This site poses a mixed chemical problem: a binder must cover a greasy groove and an exposed aromatic ring while also answering a cluster of positive charges. The target is the SAV-6107-like HEPN domain-containing protein from Rarobacter faecitabidus, possibly one domain of a longer chain. Structures and binding effects alike are computed here, not measured, so experiments may show something different.

Target sequence: MVELTQAEGAARVRPMRHVPVRRPGFDLVRRAEDELTAARSAEDAESAYIYGHLAALRYAAAVLAALGPALRRSRSKSVWVQLADRAPQFAHWAAIFEESSRTRSALEAGLAVDLSGDQVSRCLRNADEFGAEVTTFVDVLSHSGEASVPHWSRERFAS

Starting binder, a 79-residue minibinder: SLEELSKKIDRLEKIRDDFEASAKKAIRDLESQARKSKDPKEKASLEKQVSDLQEAAEETSERLDQKIHVANIAHILAQ

Structure prediction before any mutation:
């Protein structure tokens, strides 16, 4: 038997995504914008590329945070696989940044990467364009208010 | 750390999965008792217990879902 008190269960409406809550996606969008600003100010190509990719990573995290809990375990998958699975409209960005993540890993491991100015500029431009789409996505979600209470949650214990 | 977050997520997912399995079994047992009852008052009471347990279990699972979600976001950001 599950031990619940009246104060814990019955007195509290479920804090589901359907009720107005803090907008954690917006905080991550702001942080991604800051990282992109840092990328533009970086002293060398490798740092600019790394910061640009981290900005994209935070934009992807903002989408996932705004979508709420996953129905399936997804932690073993890269964030880009998770993004493409849960927000198919971003699948092409997910593919672009999954490829970028290999370049970032090589740079951080100290491997010789022939990183051109065009590659850096494209990374930053991609992060900026992805970020604009994410900002719109998070804005639309917050203005639609609550979607319905997750229907599948109530069905997990239905007879 | 990445390893600590990974272990935390694993523990929370196991707690949720085990809880859901136990709650589903308890609900099925109460439903069976309700079906077998010949006393209308007892049957109504058992059916209310089913409904109450379904609601309480859903609330608990949703709290665990949210804890897992927060930990997953933190894990992403630690990479």
């Amino acid at each position: 038997m599950v031990e619940l008190t009246q104060a814990e269960g019955a007195a509290r409406v479920r804090p589901m995504r359907h009720v107005p809550v803090r907008r954690p996606g917006f905080d991550l969008v702001r942080r991604a914008e800051d990282e992109l600003t840092a990328a533009r100010s970086a002293e060398d190509a490798e740092s600019a590329y790394i910061y640009g990719h981290l900005a994209a990573l935070r934009y992807a995290a903002a989408v996932l945070a705004a979508l709420g809990p996953a129905l399936r375990r997804s932690r073993s998958k890269s964030v880009w696989v998770q993004l493409a699975d849960r927000a198919p409209q971003f699948a092409h960005w997910a593919a672009i940044f999954e490829e970028s993540s290999r370049t970032r890993s090589a740079l951080e491991a100290g491997l010789a990467v022939d990183l051109s100015g065009d590659q850096v500029s494209r990374c930053l431009r991609n992060a900026d364009e992805f970020g604009a789409e994410v900002t719109t996505f998070v804005d639309v979600l917050s203005h639609s208010g609550e979607a319905s209470v997750p229907h599948w949650s109530r069905e997990r214990f239905a007879s | 750390s990445l390893e600590e977050l990974s272990k935390k997520i694993d523990r929370l997912e196991k707690i949720r999965d085990d809880f859901e399995a136990s709650a589903k079994k308890a609900i099925r047992d109460l439903e069976s008792q309700a079906r077998k009852s010949k006393d209308p008052k007892e049957k109504a009471s058992l059916e209310k217990q089913v409904s109450d347990l379904q609601e309480a279990a859903e609330e608990t699972s949703e709290r665990l879902d949210q804890k897992i979600h927060v930990a997953n976001i933190a894990h992403i950001l630690a990479q």

On the target, L28, L57, L64, A65 and V79 supply the nonpolar groove, F157 the aromatic ring, and R73, R75, K77 and R156 the positive charge. The binder lays two helices across them. In helix 1, E13 and D17 pair with R73, and E20 with R156; A23, K24 and I27 cover F157. In helix 2, E58 and D65 pair with R156, while I73, I76 and L77 enter the groove. R16, in helix 1, sits close to R73 with the same charge.

The first mutant carries E58M + S61F + R63H + L77F, all in helix 2. Our model suggests that this combination strongly hinders recognition of the target. In the parent, E58 pairs with the target's R156, S61 touches R156 and F157, L77 rests on L28, and R63 makes no steady contact. The mutant's predicted pose is too uncertain to read new contacts from. The larger aromatic rings may fit poorly, but the four substitutions cannot be separated. The parent is unchanged.

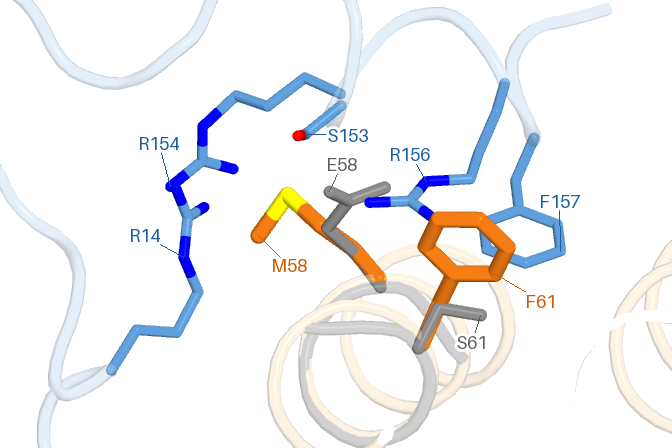
E58M and S61F near target residues R14, S153, R154, R156 and F157, with old side chains gray, new ones orange and the target blue. Each close-up shows one of several predicted models, with close polar atoms joined by dashes; only those that persist from model to model count as bonds in the text.

The next mutant returns to two of those helix 2 positions with E58K + S61V. Its predicted effect on binding is listed as favorable, and it becomes the parent. E58 gives up its salt bridge with the target's R156, and K58 only grazes R154 and F157. V61 still covers F157, and I9 now reaches K77, though D65 loses P69 and R156. A nonpolar valine plausibly suits the aromatic ring better than serine; the contacts do not explain a lysine beside arginines.

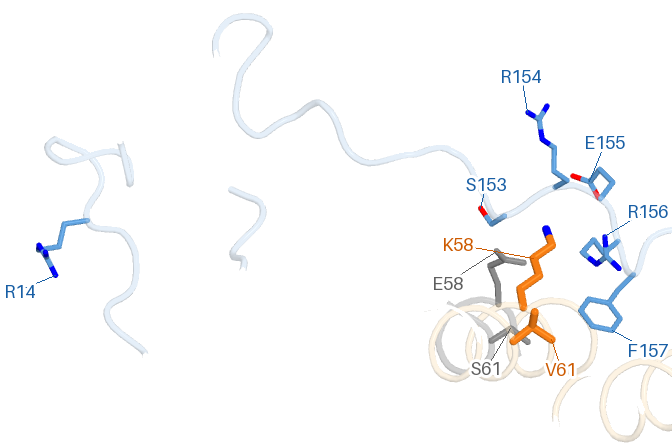
E58K and S61V near target residues S153, R154, E155, R156 and F157.

I27Y + N72S changes one residue in each helix. The pair is predicted to be unfavorable for binding, and the parent stays. I27 covers the target's F157, whereas Y27 finds no steady partner; N72 hydrogen-bonds to Q82, whereas S72 does not. D10 also swaps its salt bridge from K77 to R75. Lost contact at both substituted positions probably accounts for the result, in shares that remain unknown.

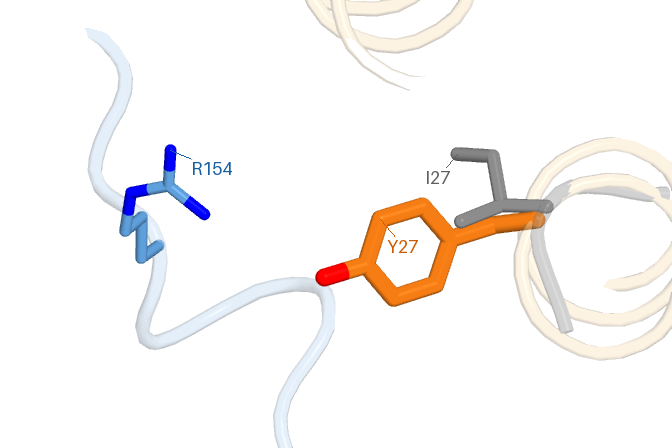
I27Y near target residue R154, with the old binder laid onto the new pose.

Next come E13Y + E31K in helix 1 and N72K + H75A in helix 2. In this variant, predicted recognition of the target is poorer than in the running best, so nothing carries forward. Y13 keeps the contact with the target's R73, and K31 still hydrogen-bonds at S159, now to its backbone. K72, however, loses Q82, and A75 loses K77, as do I9 and D10. The lost polar and charged contacts may outweigh what is kept.

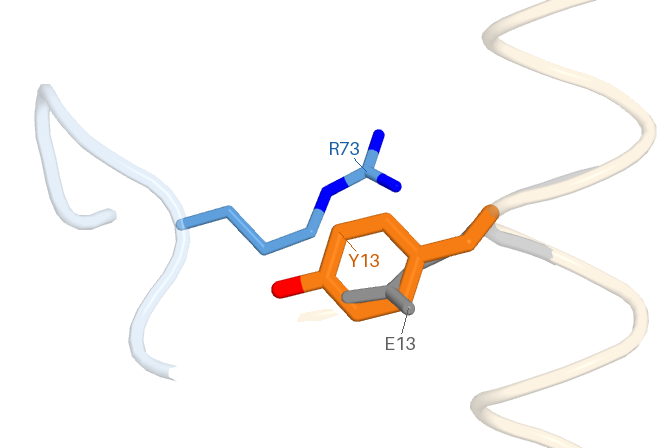
E13Y near target residue R73, with the old binder laid onto the new pose.

E31G + I73K follows, again one substitution per helix. With both installed, the binder is predicted to prove far inferior, and the parent holds. E31 hydrogen-bonds to the target's S159, and I73 sits against L64 and A65. No trustworthy pose emerges for the mutant. A charged lysine is a poor match for that nonpolar patch, which is a likely cause, though E31G may contribute.

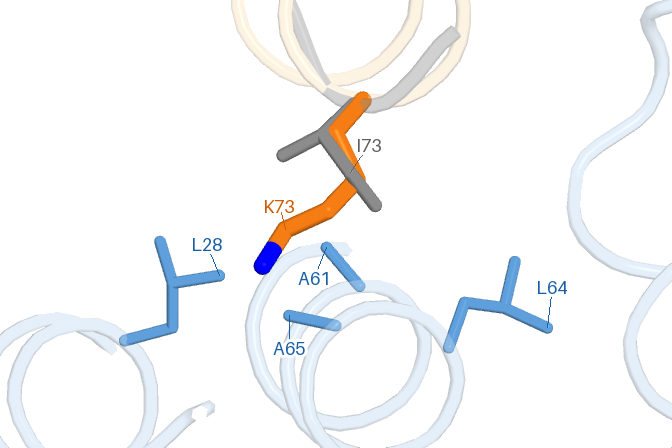
I73K near target residues L28, A61, L64 and A65, with the variant laid onto the earlier pose.

V61A + E62H alters neighbors in helix 2. Provided both are present, the binder's hold on the target is predicted to loosen, and the parent is retained. A61 still touches the target's F157 and adds R156, but it offers less nonpolar surface than valine. E62 loses its hydrogen bond to S153 and its contact with W152; H62 merely grazes R156. D65 regains R156, evidently without compensating.

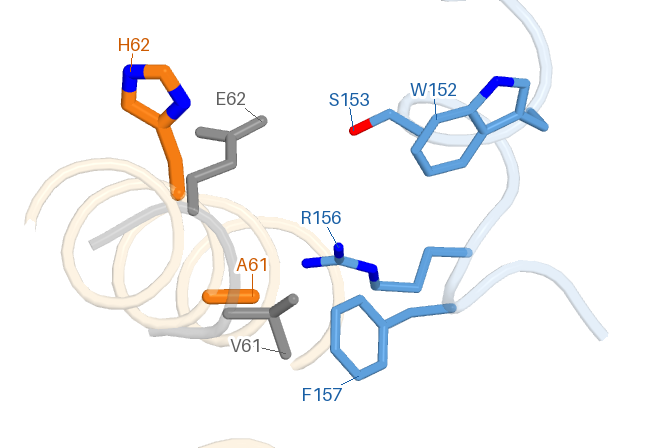
V61A and E62H near target residues W152, S153, R156 and F157.

H69F + I76L lies further along helix 2. Our model suggests that the pair severely hinders recognition of the target, leaving the parent in place. H69 rests on the target's A65, G68 and P69, and I76 on L57 and V79. The mutant's pose is unreliable, so the fate of these contacts is unknown. Both replacements are nonpolar, and the contacts alone do not explain so large a loss.

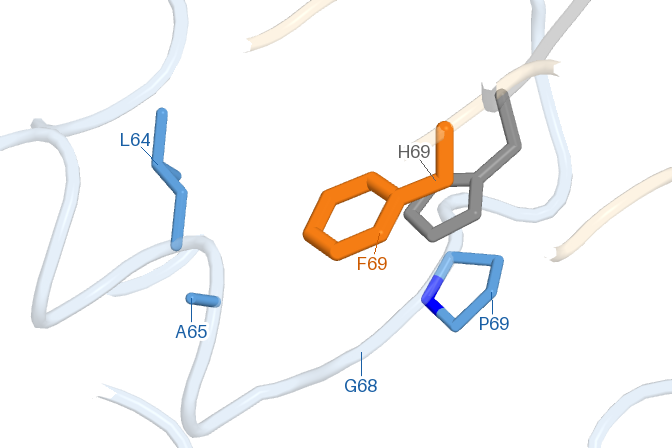
H69F near target residues L64, A65, G68 and P69.

Helix 1 receives E20R + E31L. The predicted effect on binding is listed as strongly unfavorable, and the parent stands. E20 pairs with the target's R156 and covers F157; R20 pairs with E155 instead. L31 loses the hydrogen bond to S159, D17 loses its salt bridge with R73, and the whole binder shifts. Placing positive charge where R156 had a negative partner probably drives much of this, though E31L is not tested apart.

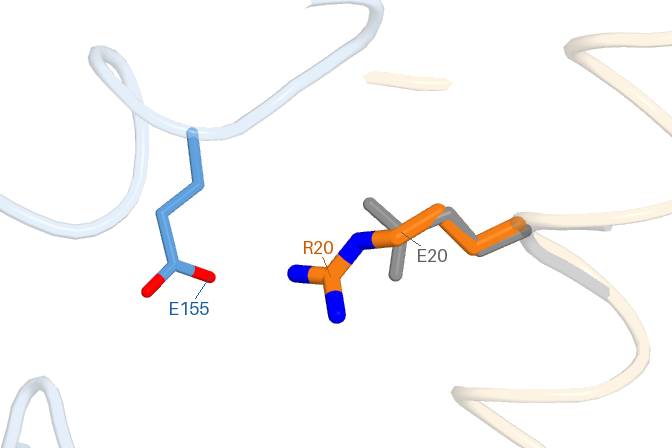
E20R near target residue E155, with the old binder laid onto the new pose.

The same helix then takes E13M + E31Q. The pair is predicted to be favorable for binding, and it defines the new parent. M13 remains against the target's R73, as E13 was, while Q31 only skims S159 and gives up the hydrogen bond made by E31. On paper little is gained, so the contacts do not explain the improvement, nor do they show which substitution matters.

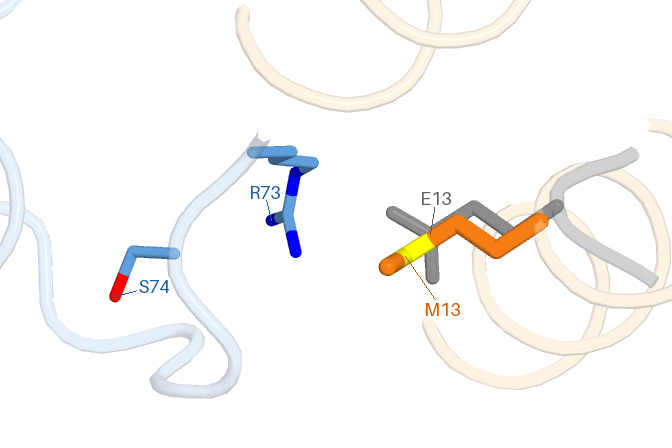
E13M near target residues R73 and S74.

S6A + Q54K + H69F + N72E spans both helices. In this variant, predicted recognition of the target is much poorer than in the running best, which is kept. F69 actually touches more of the target, adding L64 and W152 to A65, G68 and P69. Elsewhere, A6 nearly loses K77, K54 loses F157 and its backbone, and E72 loses R73 and Q82. The binder also shifts. Extra aromatic contact apparently cannot repay these losses.

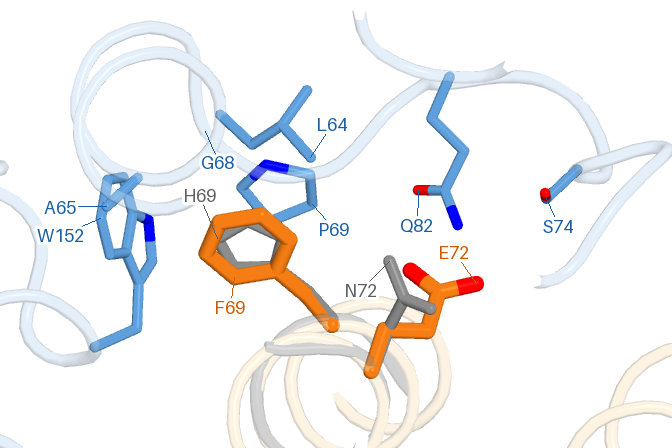
H69F and N72E near target residues L64, A65, P69, Q82 and W152, with the old binder laid onto the new pose.

The next mutant combines R16E in helix 1 with E55A + K58L + E59A in helix 2. With these installed, the binder is predicted to prove superior, and all four carry forward. R16 sits near the target's R156 with like charge; E16 forms salt bridges with R73 and R156. L58 trades W152 for S153, and D65 regains R156. Positions 55 and 59 touch nothing steadily before or after. Replacing repulsion with attraction at position 16 is a likely contributor, but it is not isolated.

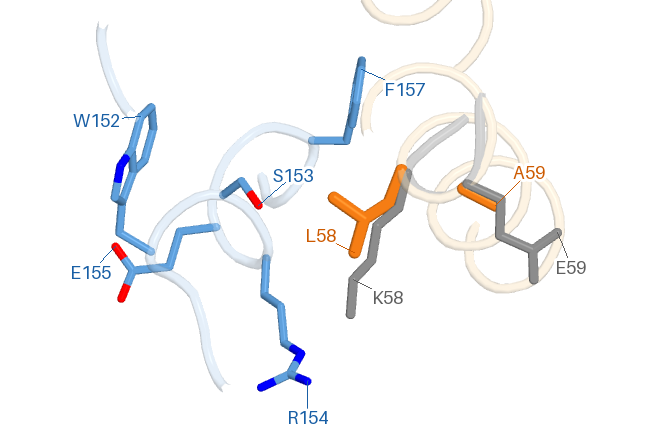
K58L and E59A near target residues W152, S153, R154, E155 and F157.

Q33R + K67Q changes one residue in each helix. Provided both are present, the binder's hold on the target is predicted to stay about the same, and the parent remains. Neither position steadily contacts the target before or after substitution, which fits the neutral result.

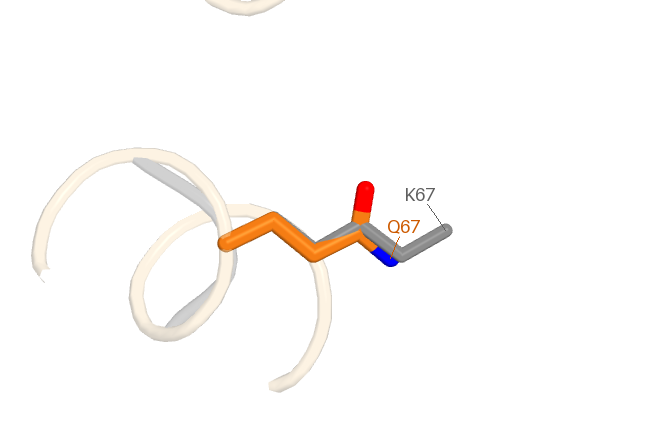
K67Q, with no target residue close enough to be drawn.

Q31K + N72E pairs the end of helix 1 with helix 2. Our model suggests that it hinders recognition of the target, so the parent is unchanged. K31 gains hydrogen bonds to the backbone of the target's A158 and S159, where Q31 only skims S159. E72, however, loses Q82; S6 and H69 also lose hydrogen bonds, to K77 and the G68 backbone. The gain at the target's tail seems too small to offset the losses.

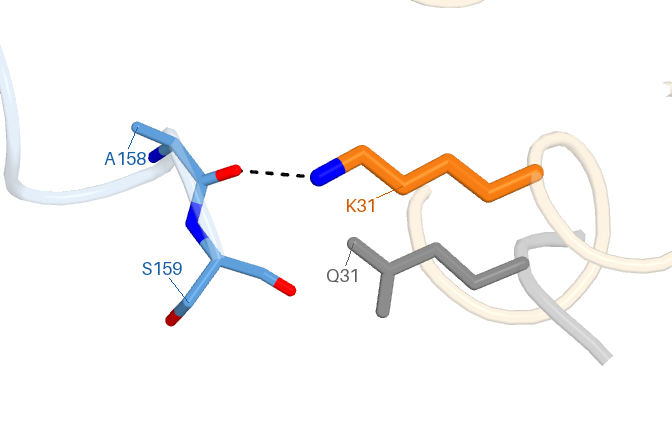
Q31K near target residues A158 and S159.

S37T, in a loop, is joined by N72K in helix 2. The predicted effect on binding is listed as unfavorable, and the parent persists. Position 37 has no steady contact in either form. K72 exchanges the hydrogen bond with the target's Q82 for one to the backbone of S74. This points to N72K as the likelier cause, perhaps because a positive charge is unwelcome near so many others.

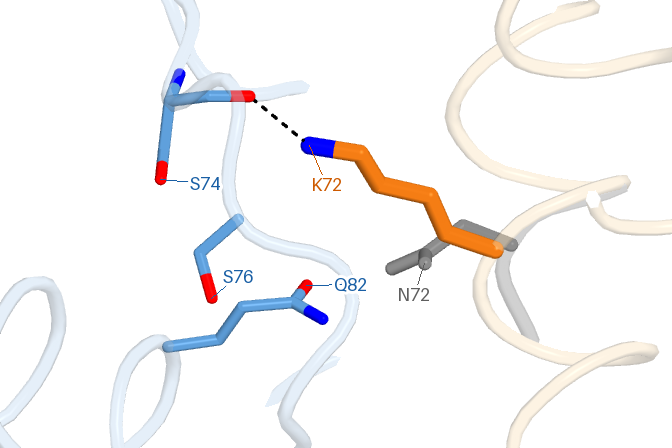
N72K near target residues S74, S76 and Q82.

M13Y + L77A again touches both helices. The pair is predicted to be strongly unfavorable for binding, and the parent is kept. Y13 still rests on the target's R73. L77 covers L28, but A77 only brushes R31 and R58, and S6 loses its hydrogen bond to K77. The small alanine probably leaves part of the groove unfilled, although M13Y may also do harm.

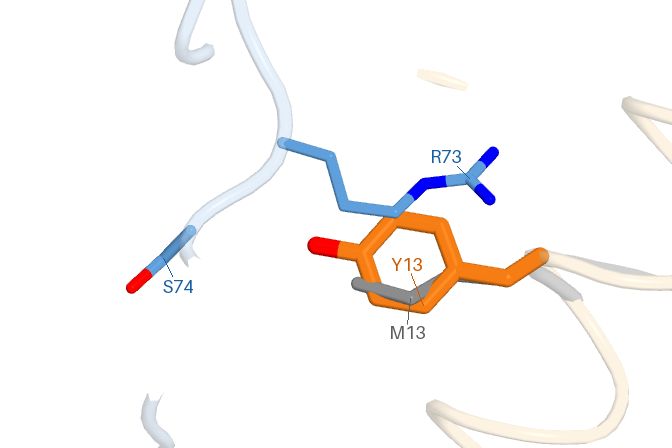
M13Y near target residues R73 and S74, with the old binder laid onto the new pose.

E62Q + D65P returns to helix 2. In this variant, predicted recognition of the target is far poorer than in the running best, which stays. E62 only skims the target's S153, while D65 pairs with R156. The mutant yields no dependable pose. Proline tends to break helices and carries no charge to meet R156, so D65P is the likelier culprit.

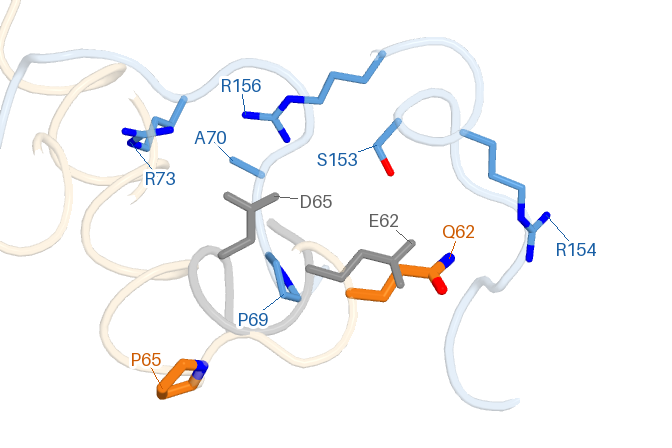
D65P and E62Q near target residues P69, A70, R73, S153, R154 and R156, with the variant laid onto the earlier pose.

I9K + E16R alters helix 1. With both installed, the binder is predicted to prove far inferior, and the parent is untouched. I9 leans on the target's K77, whereas K9 just grazes S76 and Q82. E16 pairs with R73 and R156; R16 restores like charge beside R156. M13 and S6 lose their contacts too. Added positive charge against a positive surface is the probable reason.

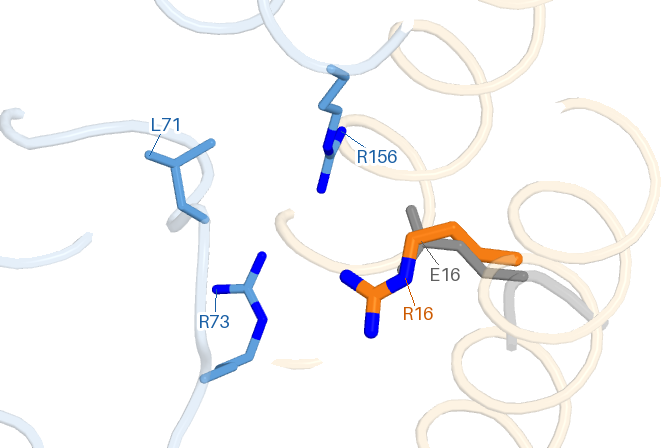
E16R near target residues L71, R73 and R156.

D10E + E20Q in helix 1 joins E62I + L77M in helix 2. Provided these are present, the binder's hold on the target is predicted to loosen, and the parent survives. M77 touches R31 and R58 as well as the target's L28, and I62 rests on S153. But E10 loses the salt bridge with K77, and Q20 loses the one with R156. Lost charge pairing probably outweighs the added contact.

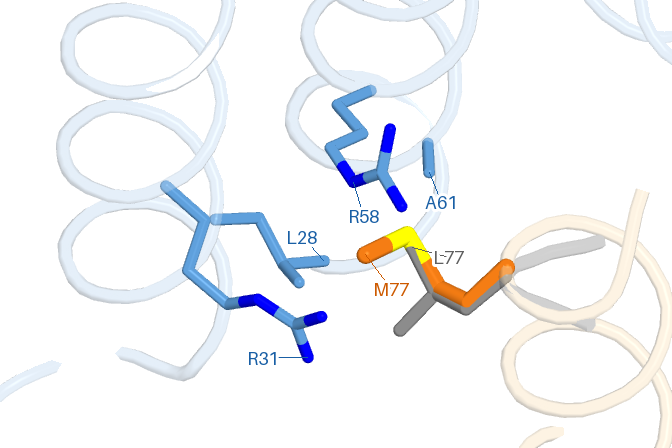
L77M near target residues L28, R31, R58 and A61.

I9L + M13Y + E16D + E20K all fall in helix 1. Our model suggests that together they severely hinder recognition of the target, and the parent is not replaced. L9 and Y13 keep the target's K77 and R73. D16, though still acidic, is shorter and reaches neither R73 nor R156; K20 only grazes F157, and D65 loses R156. Weaker charge pairing is the likely reason.

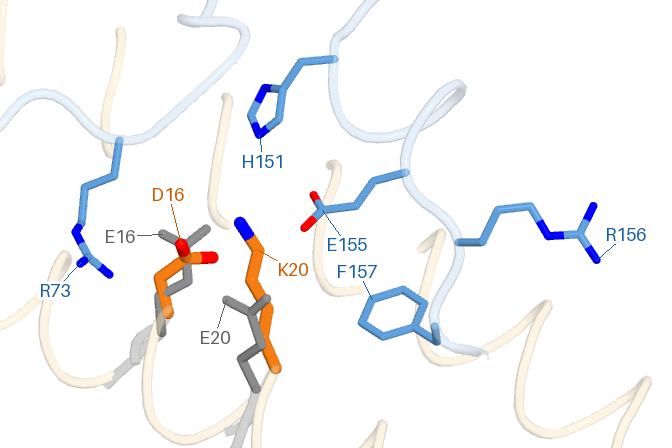
E20K and E16D near target residues R73, H151, E155, R156 and F157.

The best design is therefore the parent carrying E13M + R16E + E31Q + E55A + E58L + E59A + S61V relative to the start, and it is predicted to bind far better than the start.

Final binder: SLEELSKKIDRLMKIEDDFEASAKKAIRDLQSQARKSKDPKEKASLEKQVSDLQAAALATVERLDQKIHVANIAHILAQ

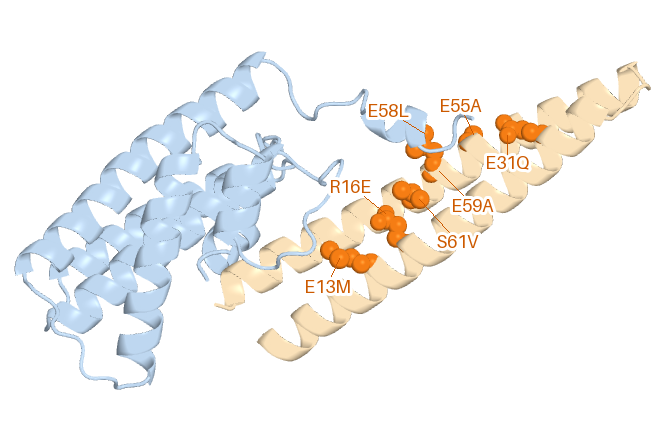
The whole final complex, target pale blue and binder pale orange, with side chains that differ from the start as orange spheres.

The predictions favor a binder that meets this target's positive charge with acid. D10, E16, D17 and E20 in helix 1 and D65 in helix 2 face K77, R73, R75 and R156. Every replacement tried for the final acids at 10, 16, 20 and 65 falls in a losing mutant, even the conservative D10E and E16D, so length may matter as well as charge.

F157 favors a nonpolar surround: A23, I27, A57 and V61, with Q54 holding its backbone. The groove favors I73, I76 and L77; lysine at 73 and alanine, methionine or phenylalanine at 77 all appear in losing mutants. N72 deserves protection, since serine, lysine and glutamate there all accompany losses, and H69 does not appear to welcome phenylalanine.

At position 13, methionine appears in a winning mutant and tyrosine only in losing ones, though both touch R73. Positions 33 and 67 seem free to vary. The main things to avoid are positive charge facing the arginines, polar or undersized side chains in the groove, and proline within a helix. Since substitutions nearly always arrive together, these lessons are leanings rather than rules.